The binder covers a face of the DUF3127 domain-containing protein from Elizabethkingia that is built mostly of β-strands, with aromatic side chains exposed among polar and basic ones. The binder is an 81-residue miniprotein that brings three helices to this surface. All structures and outcomes described here are computed predictions that have not been checked by measurement.

Target sequence: MELTGIIKKINPTQTFQSGFTKRELIILTTEQYPQPISIDFFKEKGELLDSLNEGDQVKVGININGREWQAPDGQVRYFNSIVGWRIEKTNESNYQQDTFKPPLQDTKDDLFGDDSEGLPF

Starting binder: SKKDIEELIEMAEAIINMLKKLKKTAKPAMAKAISTLIRQNRKLLEEIKAYKGAPKYSPQEYEEMLATQLFITEEVAAEMQ

Predicted complex (target, then binder):
Amino acid sequence: MELTGIIKKINPTQTFQSGFTKRELIILTTEQYPQPISIDFFKEKGELLDSLNEGDQVKVGININGREWQAPDGQVRYFNSIVGWRIEKTNESNYQQDTFKPPLQDTKDDLFGDDSEGLPF
Amino acid sequence: SKKDIEELIEMAEAIINMLKKLKKTAKPAMAKAISTLIRQNRKLLEEIKAYKGAPKYSPQEYEEMLATQLFITEEVAAEMQ
Repeated sequence: MELTGIIKKINPTQTFQSGFTKRELIILTTEQYPQPISIDFFKEKGELLDSLNEGDQVKVGININGREWQAPDGQVRYFNSIVGWRIEKTNESNYQQDTFKPPLQDTKDDLFGDDSEGLPF
Repeated sequence: SKKDIEELIEMAEAIINMLKKLKKTAKPAMAKAISTLIRQNRKLLEEIKAYKGAPKYSPQEYEEMLATQLFITEEVAAEMQ
């Protein structure tokens, strides 16, 4: 499964007593209503984040896991975790380091759905 | 691989250690619920240590199980603060 988004935060590596490590990545999904998604990278996978920065557009290979747990009050609770196993920086290769602000309006389909793709001709 | 199994062992041990610390200060109902989590994670740890035999799951499947156990453990810790 794959997510595309913009890096909001890269947390420092957490080290546990056993030697296990993990690193949390927060991305904002690239959609009309962006959502912050927390993704964990375990052990050496945390090193995949070393070359990345806040604001980078990325494509993340993920697994979504779930489990139920019966809480002390007797209610069953459901938990989900999202684990990253691959991440790559995506260039706006169609825009070659374009520095102007995207002229997105509420009537556009997406971020680079501007007139360059199919119009004006 | 052998490195994948070693990392899973470290992950399972991290979870168990966190749960043991949480249990020491938990109220009785929570301590009982935490004991169940400890038992589940110890079972996963023993299966992972015996991986070269006839394993029930792949290393990735064990990692997925432990990932959710870690998340639950962190949520329990936050609730107890």

Each design is made from, and compared with, the best one so far, called the reference. The starting binder is the first reference.

## Design 1: E7D and Q40E

In the variant with E7D and Q40E, predicted binding is stronger than in the reference. On helix 2, Glu40 replaces the glutamine's hydrogen bond to target Arg67 with a salt bridge. On helix 1, Asp7 lies against target Lys43 and near the like-charged Glu44, as the glutamate did. The new charge pair is a plausible cause, but neither substitution is tested alone. Both are carried forward.

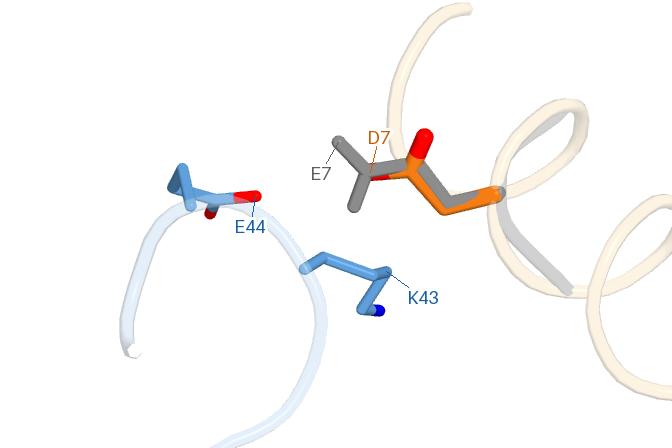
E7D beside target Lys43 and Glu44 (blue), with the old side chain (gray) laid onto the pose of the new one (orange). Dashes in these pictures mark polar contacts in a single prediction; the text counts only contacts that most of the models share.

## Design 2: E64A

Predicted affinity for the E64A variant goes up. Glu64 on helix 3 rests against target Asn65, whereas alanine touches target Asn63 and forms a backbone hydrogen bond to target Ser81. A small side chain probably lets the helix approach the strands more closely. Ala64 joins the reference.

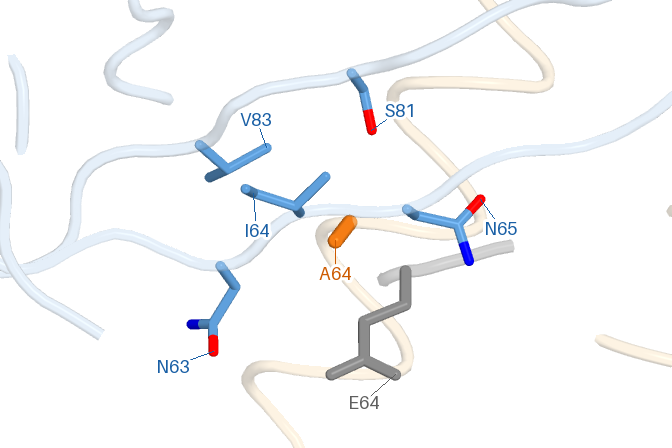
E64A with target Asn63, Asn65, Ser81 and Val83.

## Design 3: E79L

Given E79L, the variant is expected to fall far short of the reference in binding. Glu79 on helix 3 forms a salt bridge with target Arg77, which leucine cannot do. The variant has no reliable placement on the target, so blaming the missing charge is an inference. Glu79 stays.

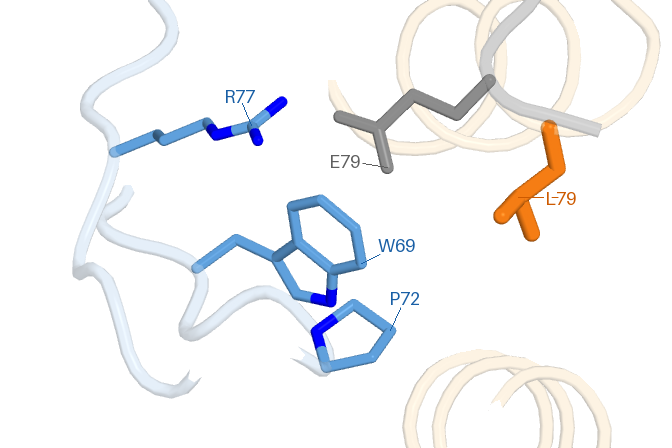
E79L laid onto the earlier pose, near target Trp69, Pro72 and Arg77.

## Design 4: K21L and I72D

With K21L and I72D, modelled binding underperforms the reference by a wide margin. In the reference, Lys21 on helix 1 hydrogen-bonds to target Gln17, and Ile72 on helix 3 nestles against target Arg67, Trp69 and Phe79. No dependable bound arrangement emerges for the variant. Burying a carboxylate against aromatic rings is probably costly, although the effects of the two substitutions cannot be separated. Neither is kept.

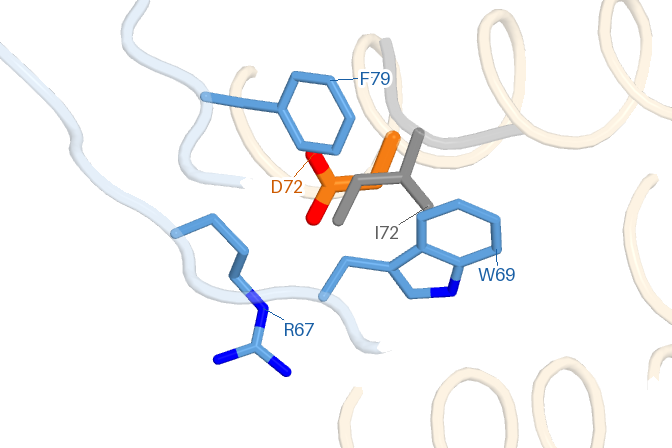
I72D with target Arg67, Trp69 and Phe79.

## Design 5: T68Y

The T68Y variant is predicted to bind far less strongly than the reference. Thr68 on helix 3 hydrogen-bonds to target Asn65 and Ser81 and touches target Arg67 and Phe79. With tyrosine, the binder's position becomes uncertain. The ring is probably too large for this site and holds its hydroxyl too far out to replace the threonine's. Thr68 stays.

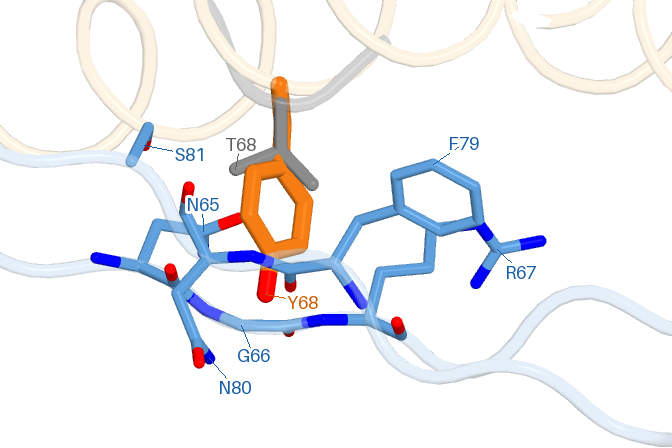
T68Y laid onto the earlier pose, among target Asn65, Arg67, Phe79 and Ser81.

## Design 6: E63H

The E63H substitution seems to hurt predicted binding badly. Glu63 on helix 3 touches target Phe42 and Val83, while histidine keeps only the Phe42 contact. A rigid polar ring may fit this nonpolar patch less well than a flexible chain, but the contacts do not account for so large a loss. The reference is unchanged.

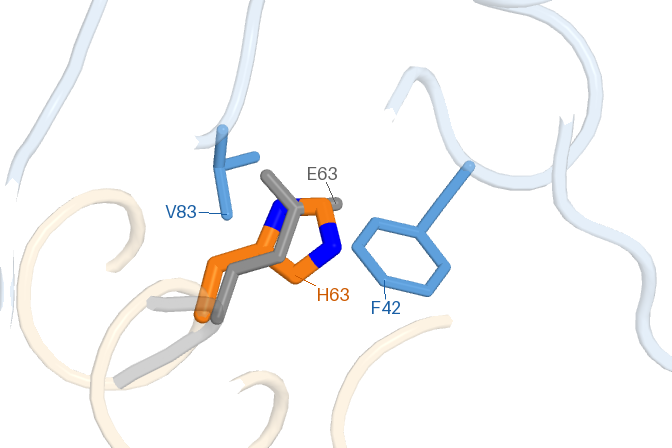
E63H with target Phe42 and Val83.

## Design 7: D7W and A14T

In the variant with D7W and A14T, the computed association is weaker than in the reference. Trp7 keeps the contact with target Lys43, reaches target Phe20 and Phe42, and removes a like charge near target Glu44. Also on helix 1, Thr14 trades the alanine's contact with target Phe20 for a hydrogen bond to target Ser18. These mostly favorable-looking contacts do not explain the decline, and neither substitution can be singled out. Both are dropped.

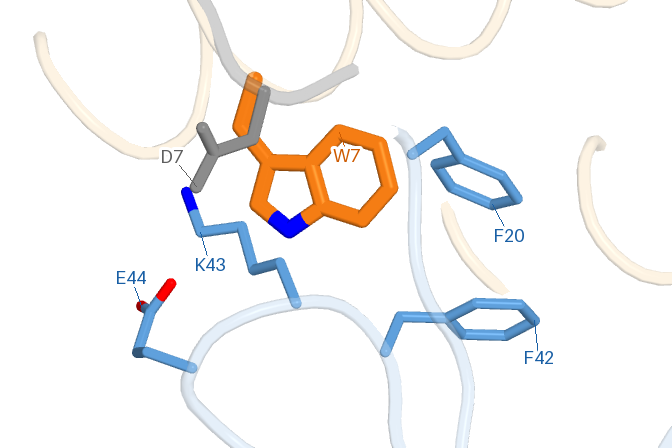
D7W with target Phe20, Phe42, Lys43 and Glu44.

## Design 8: E10G

Predicted affinity for the E10G variant goes down. Glu10 on helix 1 forms a salt bridge with target Lys43, whereas glycine offers a backbone hydrogen bond to target Ser18. That bond probably cannot offset the lost charge pair and glycine's low helix propensity. Glu10 stays.

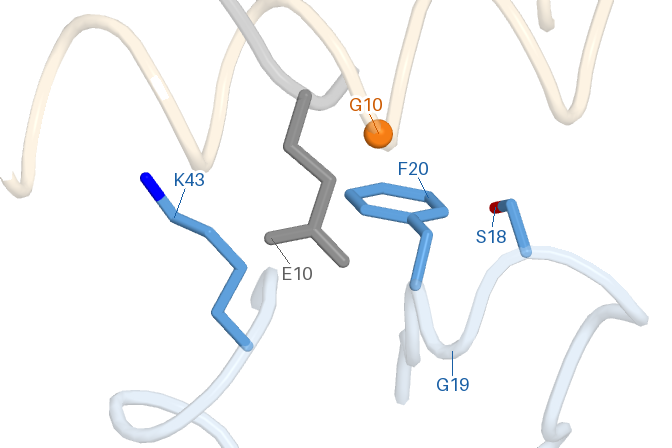
E10G with target Ser18, Gly19, Phe20 and Lys43.

## Design 9: Q69N

Given Q69N, the variant is expected to surpass the reference in binding. Gln69 on helix 3 only grazes target Arg67, but asparagine hydrogen-bonds to it. Shortening the chain by one methylene appears to position the same amide group better. Asn69 is carried forward.

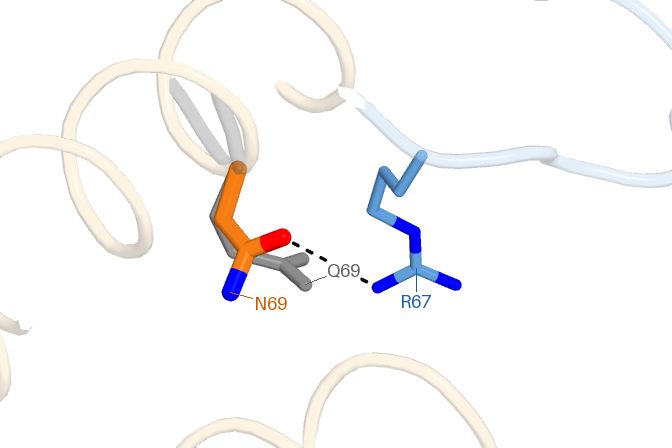
Q69N beside target Arg67.

## Design 10: A67L

The A67L variant's modelled binding greatly underperforms the reference. Ala67 on helix 3 sits on target Phe42, and leucine also reaches target Val83. Binder Asn69 settles against target Arg67, but binder Met11 and Glu63 both lose touch with Phe42. The larger side chain may crowd its neighbors off that ring. Ala67 stays.

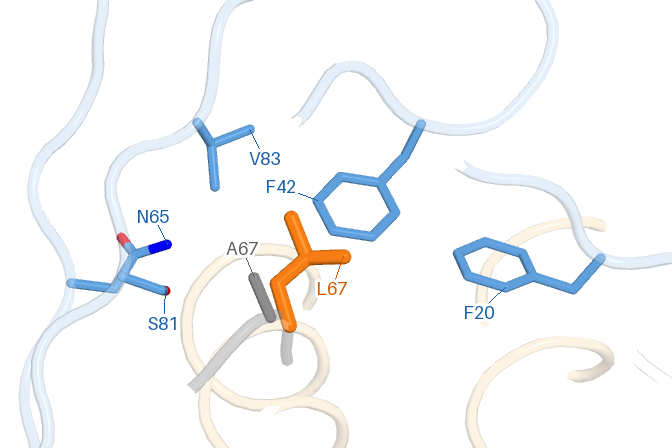
A67L with target Phe20, Phe42, Asn65, Ser81 and Val83.

## Design 11: M11L

In the prediction, the M11L variant binds much less strongly than the reference. Met11 on helix 1 spans target Phe20 and Phe42, while leucine reaches only Phe20. The binder shifts: its salt bridge to target Lys43 passes from Glu10 to Asp7, and its Lys21 loses the hydrogen bond to target Gln17. Methionine's long, unbranched chain probably suits the space between the rings, and it is retained.

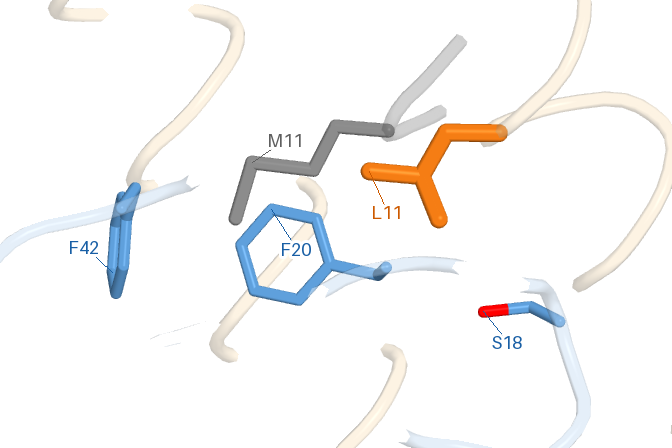
M11L with target Ser18, Phe20 and Phe42.

## Design 12: A64V

The A64V substitution seems to hurt computed binding severely. Valine touches target Asn65 and Val83, but the backbone hydrogen bond to target Ser81 disappears, as does the contact of binder Met65 with target Asn65. Alanine outranks both glutamate and valine here, which suggests that small size matters more than nonpolar surface. Ala64 stays.

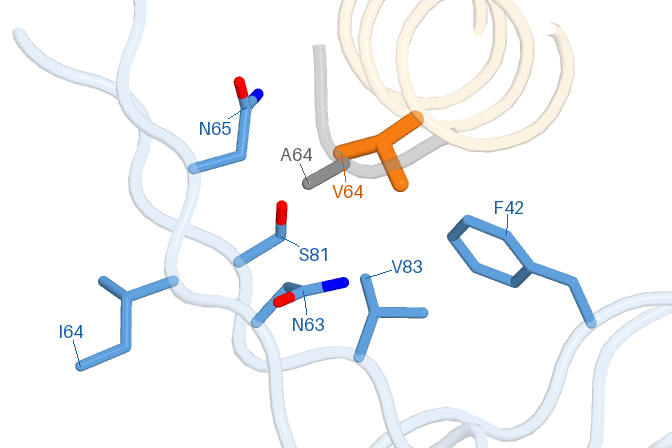
A64V with target Asn63, Asn65, Ser81 and Val83.

## Design 13: A14M

In the A14M variant, predicted binding is stronger than in the reference. Ala14 scarcely reaches target Ser18 and Phe20, whereas methionine lies against both and against target Phe16. A long nonpolar chain apparently fills space that alanine leaves empty. Met14 joins the reference.

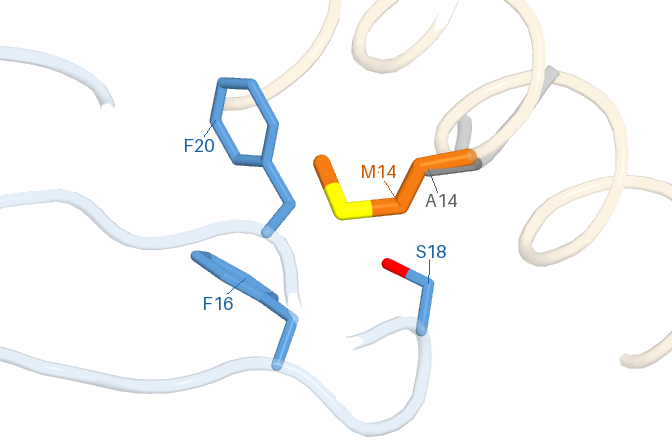
A14M with target Phe16, Ser18 and Phe20.

## Design 14: K2Y

Predicted affinity for the K2Y variant stays about the same. Lys2, at the start of helix 1, touches Glu117 near the target's C-terminus, while tyrosine finds no consistent partner. That peripheral contact seems to contribute little. The reference keeps Lys2.

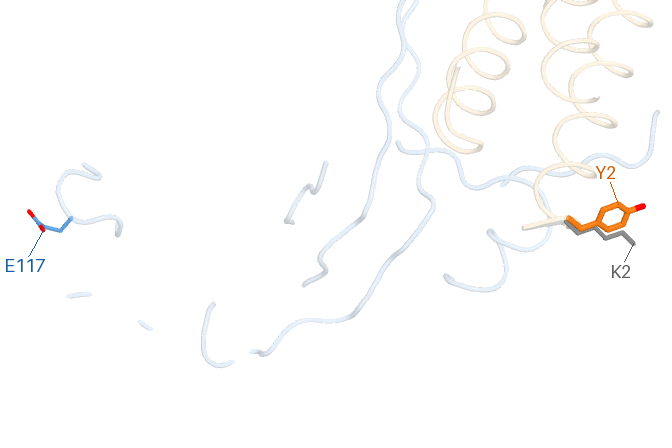
K2Y with target Glu117.

## Design 15: E63M

Given E63M, the variant is expected to bind better than the reference. Methionine keeps the glutamate's contact with target Phe42 but not with target Val83, which binder Ala64 now touches. Histidine also kept only Phe42 and fared far worse, so the likely advantage is chemical: a flexible, nonpolar chain against the ring. Met63 is carried forward, although the binder loses the salt bridge from Lys3 to target Glu44 and the hydrogen bond from Lys21 to target Gln17.

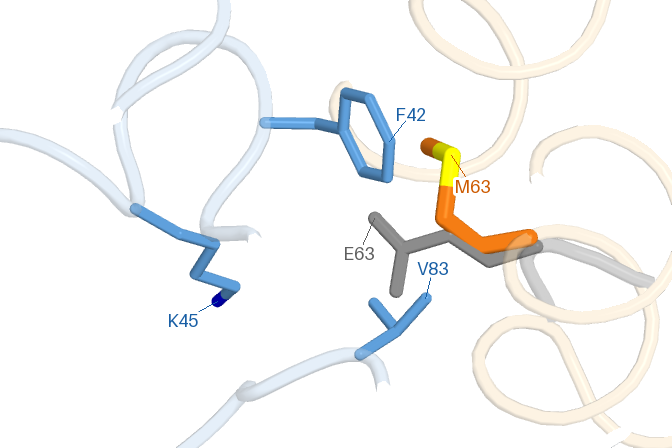
E63M with target Phe42, Lys45 and Val83.

## Design 16: E75F

The E75F variant's modelled binding roughly parallels the reference. Glu75 on helix 3 forms a salt bridge with target Arg77 and touches target Phe79. Phenylalanine lies against both and against target Trp69, but gives up the salt bridge, and binder Glu79 loses its own to Arg77. Added packing and lost charge pairing may cancel. Glu75 stays.

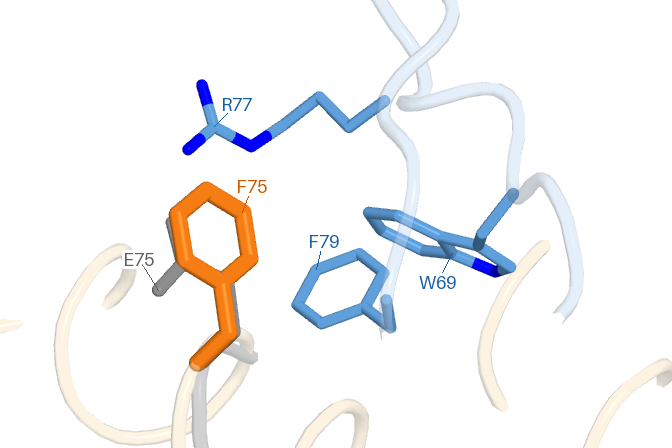
E75F with target Trp69, Arg77 and Phe79.

## Design 17: L37E

The L37E variant is predicted to bind about as strongly as the reference. Leu37 on helix 2 rests on target Trp69, whereas glutamate hydrogen-bonds to it and forms a salt bridge with target Arg67. Binder Glu40 and Thr68 lose their interactions with that arginine, so the new pairing appears only to replace existing ones. Leu37 stays.

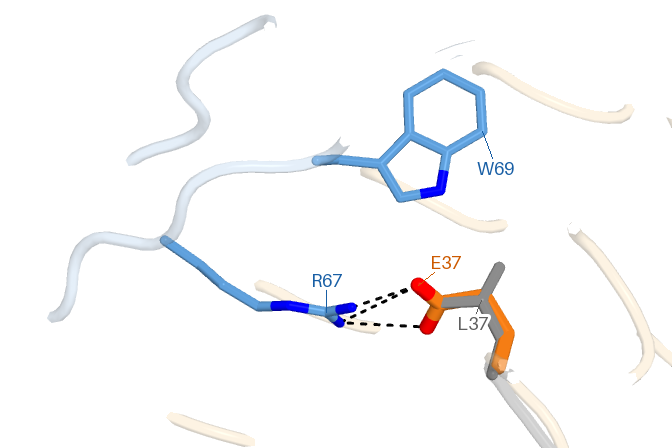
L37E with target Arg67 and Trp69.

## What the predictions favor

Design 15 is the best overall, carrying E7D, A14M, Q40E, E63M, E64A and Q69N. It ranks far above the starting binder, and its interface is predicted with confidence.

Final binder: SKKDIEDLIEMAEMIINMLKKLKKTAKPAMAKAISTLIRENRKLLEEIKAYKGAPKYSPQEYMAMLATNLFITEEVAAEMQ

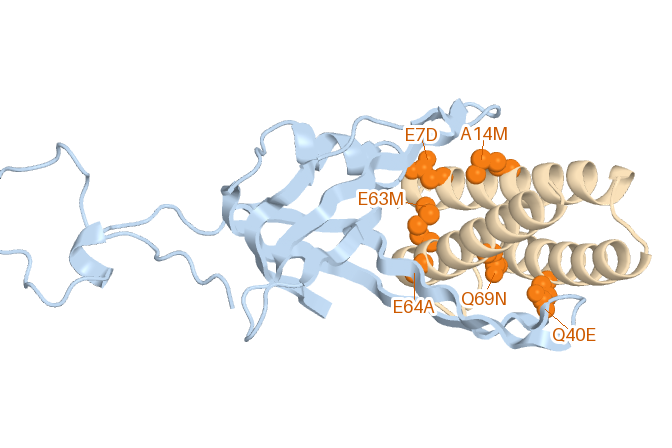
The final complex, with the target pale blue, the binder pale orange and side chains that differ from the start as orange spheres.

The predictions favor a helix 3 that lies close to the target's strands, with alanine at binder positions 64 and 67 and threonine at 68, hydrogen-bonded to target Asn65 and Ser81. Around the target's Phe16, Phe20 and Phe42, they favor flexible nonpolar chains, with methionine at binder positions 11, 14 and 63. Binder Ile72 appears to suit target Trp69 and Phe79, although it is changed only in a paired substitution.

The target's basic residues are best met by acidic or polar binder side chains: Glu10 for target Lys43, Glu79 for target Arg77, and Asn69 and probably Glu40 for target Arg67. A second acid near Arg67, or phenylalanine at binder position 75, brings no clear gain. In the binder, the predictions disfavor added bulk at 64, 67 or 68, leucine at 11, histidine at 63, loss of the acids at 10 or 79, and probably a charge at 72.